Researcher: The target is a DUF1311 domain-containing protein from the bacterium Azospirillum, possibly shown as one domain of a longer chain. The binder is a minibinder of 94 residues. Structures and outcomes alike are computed, not measured, so whether any of these designs really binds is unknown.

Target: MTTRTRTVRWMAGTALLSVTLCATVGTGQAADGPGLAQRVLAQPAEPRPKDCDANMLSLKICAAAEFRQADKALNTAYQAARKEMPDDKARALLLDAQRAWLKYRDAMCEWEGDGLYRDGSMSGLVILNCLTRVTTEQAKALDNAIKP

Starting binder, the first template: MKITKEDVEKLKKLINEFYEAVEEEDYEEMKKALESAAEFILDNMNGFAFTLAMYLYDYADNIDPENPKTKITIEEAKETAEAILKDAEEELEE

Predicted starting complex, target first:
Amino acid sequence: MTTRTRTVRWMAGTALLSVTLCATVGTGQAADGPGLAQRVLAQPAEPRPKDCDANMLSLKICAAAEFRQADKALNTAYQAARKEMPDDKARALLLDAQRAWLKYRDAMCEWEGDGLYRDGSMSGLVILNCLTRVTTEQAKALDNAIKP
Amino acid sequence: MKITKEDVEKLKKLINEFYEAVEEEDYEEMKKALESAAEFILDNMNGFAFTLAMYLYDYADNIDPENPKTKITIEEAKETAEAILKDAEEELEE
Repeated sequence: MTTRTRTVRWMAGTALLSVTLCATVGTGQAADGPGLAQRVLAQPAEPRPKDCDANMLSLKICAAAEFRQADKALNTAYQAARKEMPDDKARALLLDAQRAWLKYRDAMCEWEGDGLYRDGSMSGLVILNCLTRVTTEQAKALDNAIKP
Repeated sequence: MKITKEDVEKLKKLINEFYEAVEEEDYEEMKKALESAAEFILDNMNGFAFTLAMYLYDYADNIDPENPKTKITIEEAKETAEAILKDAEEELEE
């Protein structure tokens, strides 16, 4: 499944599974683990810290805010692309592509944070930064696809 | 683009069908209700809350009495549905 294969990767999957299944998931690291994108988007935003670099909690709050902004950009790009579709078949193809992309994004970013990197305390931040990057790229791809 | 009061009321009815299905432990109806809510958002509300609507489809795919994660999936679906309704009400107030 890995689109970016590195010889060290296969160990990362094991660490992710251990963290996901252990009772320690959520203790002091409630924002970590599977479903992070969904949880961030479904929960109220934390107030933005004055200094995003002050500590790990501040880093994660600010990274989550950046991801929420990227998600808004994606929603806007999708709405624009849907309006440009000529018929229901094209709209259905767009939806199918976006659903597949969403599963890809969440799996790939989980792998980067929980699989590839071994420092569990950094996992949530790595995932959030990946979510922002990949979501921003997709919003731009949708906008470019409908340019005249 | 502003969503309409009629759209929000219809969305509330669809999401309430999900809540009722959860109380009845009717897994097939849970899946159908989530799919119907997602379809309504995407087809009638111009993709309002698009990413959250896509997650409703994923929850429906993963709700299965033989899946040990189904209870967590149902709770995540409830949280997402509540977020969608809260966002819809806020959009109407503008």

What does the site look like?

Modeller: It is a helical surface on the target with a mixed character. L41, L74, L95 and L102 offer greasy patches, R82, R99, K103 and R105 bring positive charge, and D71, N75, Q98 and D106 add polar and acidic groups. The binder covers it mostly with its helix 3. There F50, L52 and M54 supply hydrophobic packing, T51 and Y55 combine packing with hydrogen bonds, and D58 and D61 form salt bridges with target R99, D58 also reaching K103. From helix 2, L42 packs on target L95 and D43 pairs with R82. Helix 4 sits at the edge, near target Q38 and A42.

Researcher: Start in the middle of helix 3, with T51→K. How does that variant fare?

Modeller: It is predicted to bind far worse, so the template stays. T51 packs on target L41 and hydrogen-bonds to D71 and N75. With K51, the model finds no placement it can trust, so there are no new contacts to interpret. A likely reason is that a long, charged side chain suits this small, partly greasy spot poorly.

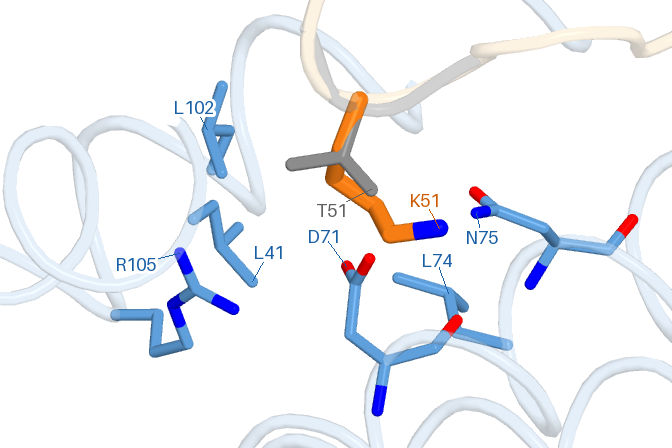
T51→K, with the old side chain in gray, the new one in orange and target residues, including L41, D71 and N75, in blue. Each close-up shows one of several predicted models, with close polar atoms joined by dashes; the text goes by what most predictions agree on, which may be fewer bonds.

Researcher: On helix 4, what does E76→H do?

Modeller: Predicted binding is about the same, and the template is kept. E76 has no steady partner on the target, and H76 only grazes G33 and Q38. Such light contact probably gives the mutation little to act on.

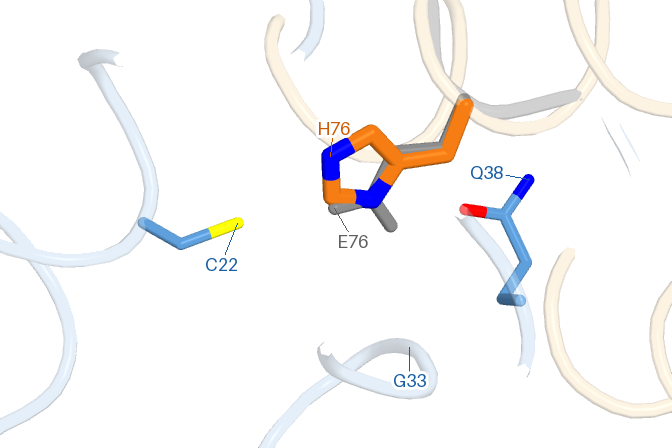
E76→H, with the old binder laid onto the new pose, near target C22, G33 and Q38.

Researcher: Staying on helix 4, what about I72→S?

Modeller: This variant is predicted to bind better, and it becomes the template. Neither I72 nor S72 has a steady contact with the target. Binder M54 gains packing on target L95, but nothing ties that clearly to the mutation, so the contacts leave the improvement unexplained.

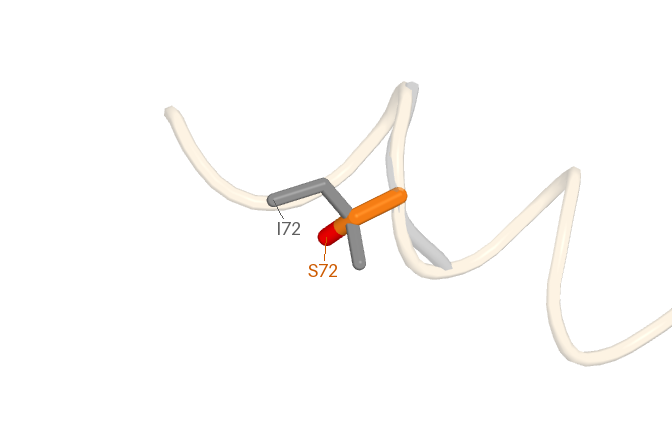
I72→S, with the old binder laid onto the new pose and no target residue close enough to be drawn.

Researcher: With S72 in place, consider position 76 again, this time E76→N.

Modeller: It is expected to be a weaker binder, and the template is unchanged. E76 only brushes target Q38, whereas N76 packs on P34. Around it, binder F50 trades target Q79 for Q98, and M54 trades Y78 for L102. Since histidine is tolerated here, losing the negative charge can't be the whole story, and the contacts give no clear reason.

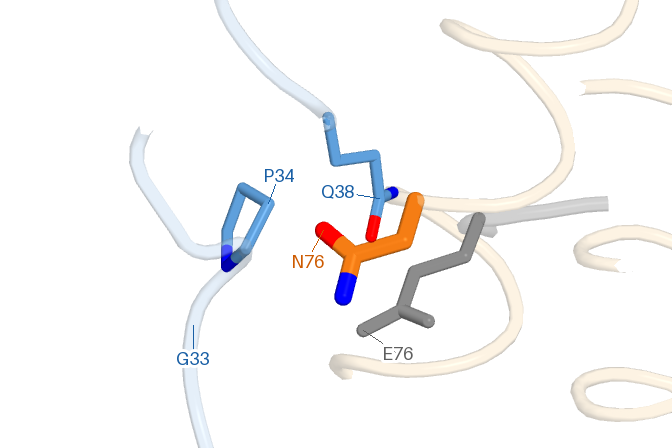
E76→N beside target G33, P34 and Q38.

Researcher: Y55 lies on helix 3. What happens with Y55→L?

Modeller: The prediction is far worse binding, so Y55 remains. The tyrosine packs on target Q38 and L102 and hydrogen-bonds to R105 and D106. L55 keeps only the packing on Q38, and the whole pose shifts. Leucine has no polar group in its side chain, which probably accounts for much of the loss.

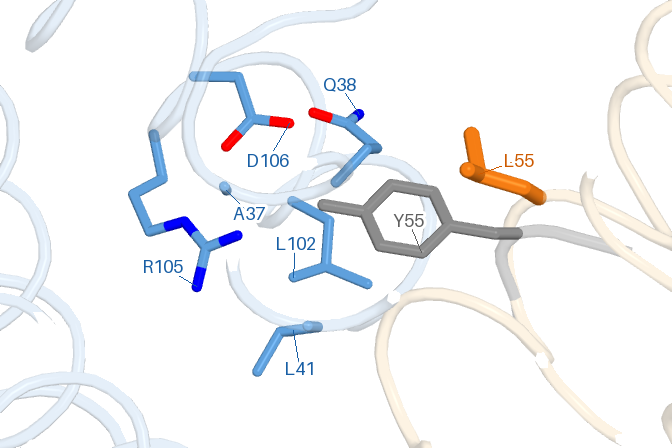
Y55→L among target residues including Q38, L102, R105 and D106.

Researcher: And on helix 2, L42→R?

Modeller: That variant is expected to be a weaker binder and isn't carried forward. L42 packs on target L95, and its backbone hydrogen-bonds to R82. R42 loses that packing and puts a positive charge close to R82, itself positive. Repulsion between them is a plausible cause.

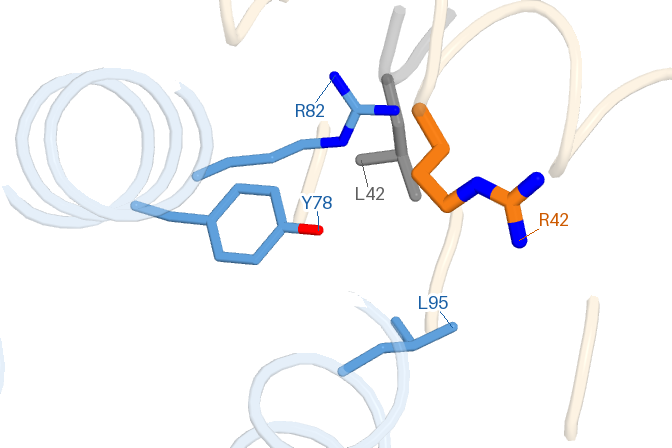
L42→R near target Y78, R82 and L95.

Researcher: What about T80→F, on helix 4?

Modeller: Binding is predicted to be worse, and the template keeps T80. The threonine hydrogen-bonds to target Q38, while F80 packs on both Q38 and A42. More contact doesn't help here, perhaps because the bulky ring crowds this edge. Binder F50 also changes partners, giving up target Q79 for L74 and Q98.

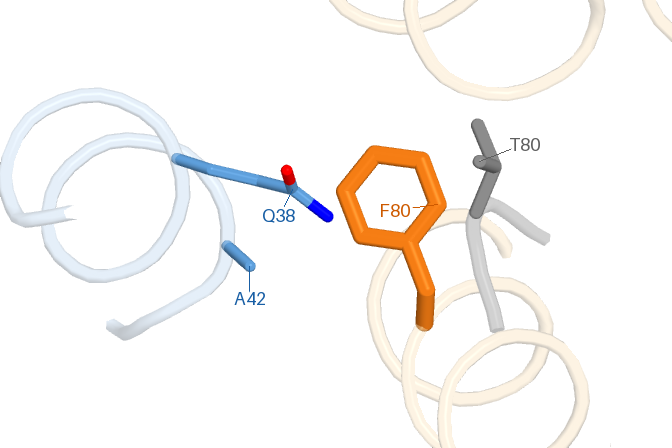
T80→F beside target Q38 and A42.

Researcher: Back to position 55, with Y55→F.

Modeller: This one is predicted to bind far worse, and the template stands. F55 still packs on target Q38 and picks up A37, but it loses L102 and the hydrogen bonds to R105 and D106. Phenylalanine is tyrosine without the hydroxyl, so the inference is that this polar group matters a great deal.

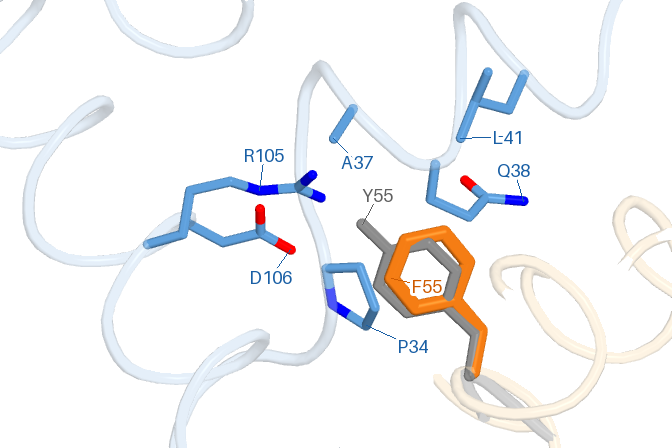
Y55→F, with the old binder laid onto the new pose, near target A37, Q38, R105 and D106.

Researcher: At position 51, how does T51→S compare?

Modeller: It is expected to be a weaker binder than the template, which stays as it is. S51 keeps a hydrogen bond to target D71 and gains one to R105, but it loses N75 and the packing on L41 and L102. Serine lacks threonine's methyl group, which may explain the lost packing. Elsewhere, binder L42 lets go of target L95, while K69 gains a salt bridge with D32.

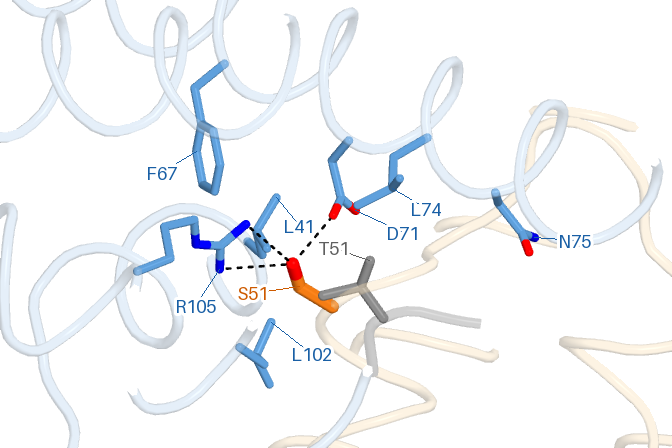
T51→S among target residues including L41, D71, N75, L102 and R105.

Researcher: Y57 is further along helix 3. What does Y57→L do?

Modeller: The variant is expected to be a stronger binder, and it replaces the template. Y57 packs on target L95 and R99, and L57 keeps only R99. Fewer contacts would not suggest a gain, so the interface doesn't explain this result.

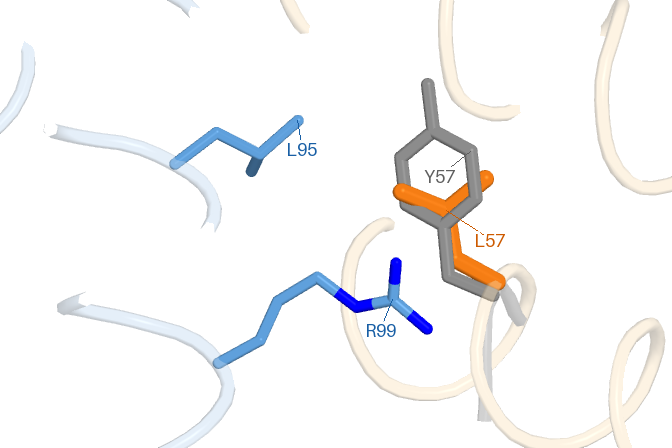
Y57→L beside target L95 and R99.

Researcher: With L57 now in the template, what about Y55→N?

Modeller: Predicted binding drops, and Y55 is retained. N55 merely grazes target Q38 and L102, and the hydrogen bonds to R105 and D106 are gone. The pose shifts, with binder L42 moving from target L95 to Y78. Asparagine is polar but much smaller than tyrosine, so it probably can't fill the same space.

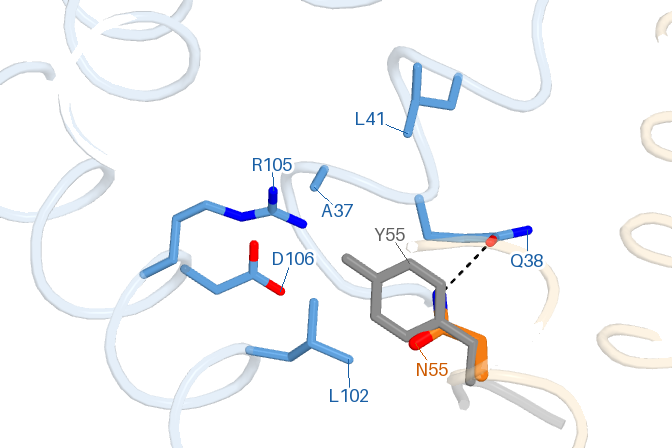
Y55→N among target residues including Q38, L102, R105 and D106.

Researcher: F50 starts the helix 3 contacts. How does F50→L do?

Modeller: It is predicted to bind about as well as the template, which is kept. Both side chains pack on target N75, Y78 and Q79. Leucine is also hydrophobic, and that seems to be enough here without an aromatic ring.

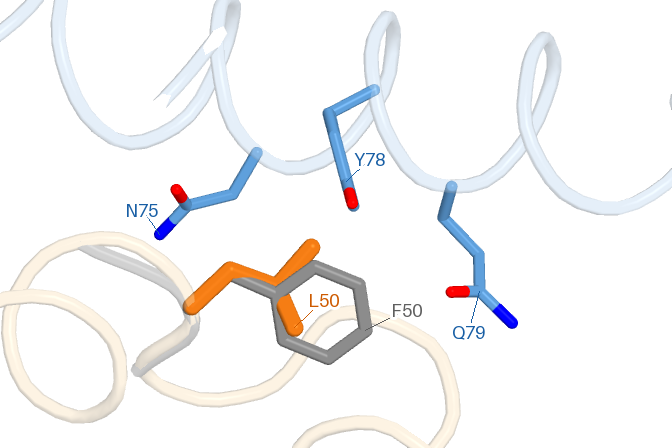
F50→L beside target N75, Y78 and Q79.

Researcher: And N46→S, in the loop between helices 2 and 3?

Modeller: This variant is predicted to bind worse, so N46 stays. Asparagine and serine alike make only slight contact with target Q79. Binder F50 shifts from Q79 to Q98, but the contacts don't show why the swap costs anything.

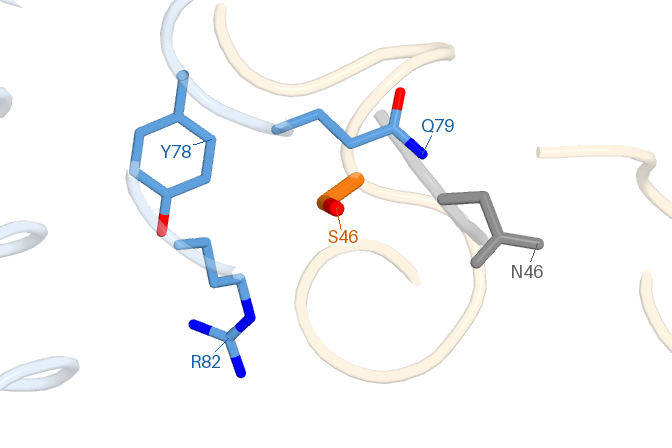
N46→S, with the old binder laid onto the new pose, near target Y78, Q79 and R82.

Researcher: At position 80, what about T80→A?

Modeller: No real change in binding is predicted, and the template keeps its threonine. T80 touches target Q38 lightly, and A80 touches A42 just as lightly. The threonine's hydroxyl therefore appears to contribute little.

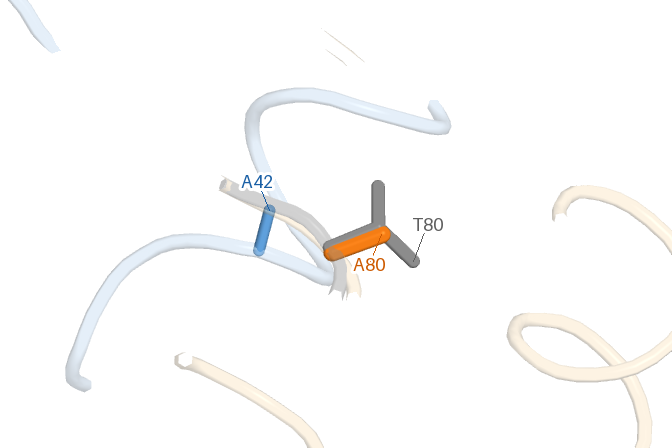
T80→A, with the old binder laid onto the new pose, near target A42.

Researcher: Helix 1 hasn't come up yet. What does K12→R do?

Modeller: It is expected to bind about equally well, leaving the template unchanged. Neither side chain has a steady contact with the target, and both are positively charged, so little difference is a natural result.

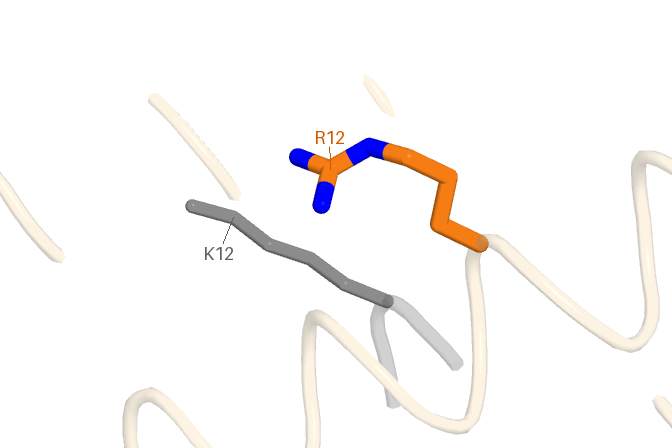
K12→R, with no target residue close enough to be drawn.

Researcher: And Y55→W?

Modeller: Far weaker binding is predicted, and Y55 stays. W55 still packs on target Q38 and L102, but the hydrogen bonds to R105 and D106 disappear and the pose shifts. Tryptophan is aromatic but larger, and it lacks tyrosine's hydroxyl, so packing alone doesn't seem to be enough.

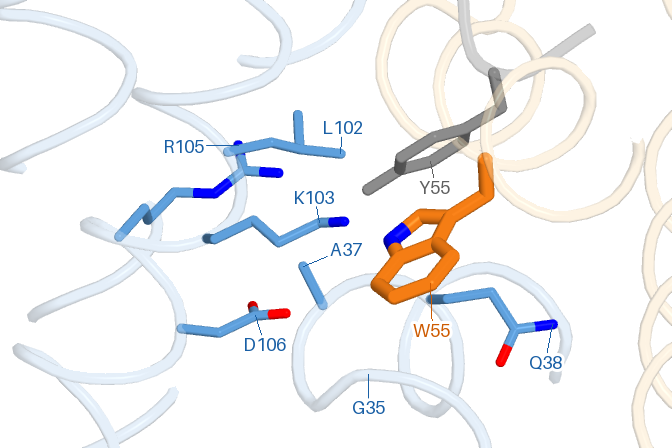
W55 in place of Y55 (Y55→W), among target residues including Q38, L102, R105 and D106.

Researcher: Which design comes out best overall?

Modeller: The one carrying I72→S and Y57→L, which is predicted to bind far better than the starting design.

Final binder: MKITKEDVEKLKKLINEFYEAVEEEDYEEMKKALESAAEFILDNMNGFAFTLAMYLLDYADNIDPENPKTKSTIEEAKETAEAILKDAEEELEE

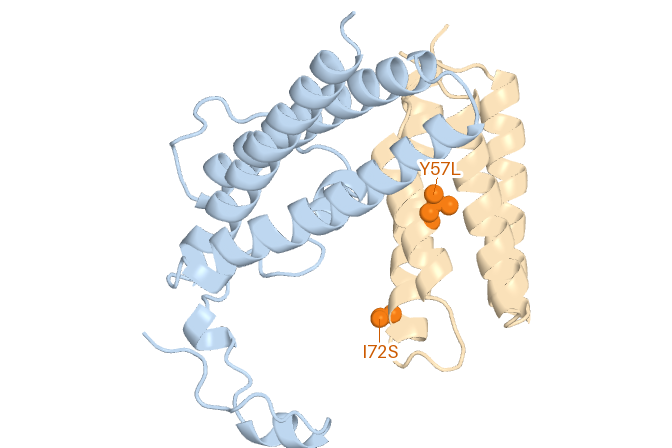
The whole final complex, with the target in pale blue, the binder in pale orange and the side chains that differ from the start as orange spheres.

Researcher: So what does this target want from a binder?

Modeller: The predictions favor a helix that mixes hydrophobic, polar and acidic side chains. Position 55 is the clearest case: it wants tyrosine, which packs on target Q38 and L102 while hydrogen-bonding to R105 and D106. Leucine, phenylalanine, tryptophan and asparagine all lose those bonds and are all predicted to be worse. Position 51 favors threonine, small and able to both pack and hydrogen-bond; serine falls short, and lysine does much worse.

Position 50 accepts phenylalanine or leucine, so a hydrophobic side chain appears sufficient. Position 42 favors leucine against target L95, and a positive charge beside R82 is best avoided. By the same logic, the aspartates at 43, 58 and 61 suit the target's R82, R99 and K103, though no variant tests them.

At the edge, position 80 tolerates threonine or alanine but not bulky phenylalanine. Position 76 accepts glutamate or histidine, with asparagine predicted to be worse, and position 46 favors asparagine over serine, both without a clear reason. Serine at 72 and leucine at 57 are favored too, but the contacts don't say why, so they are better taken as results for this design than as general rules.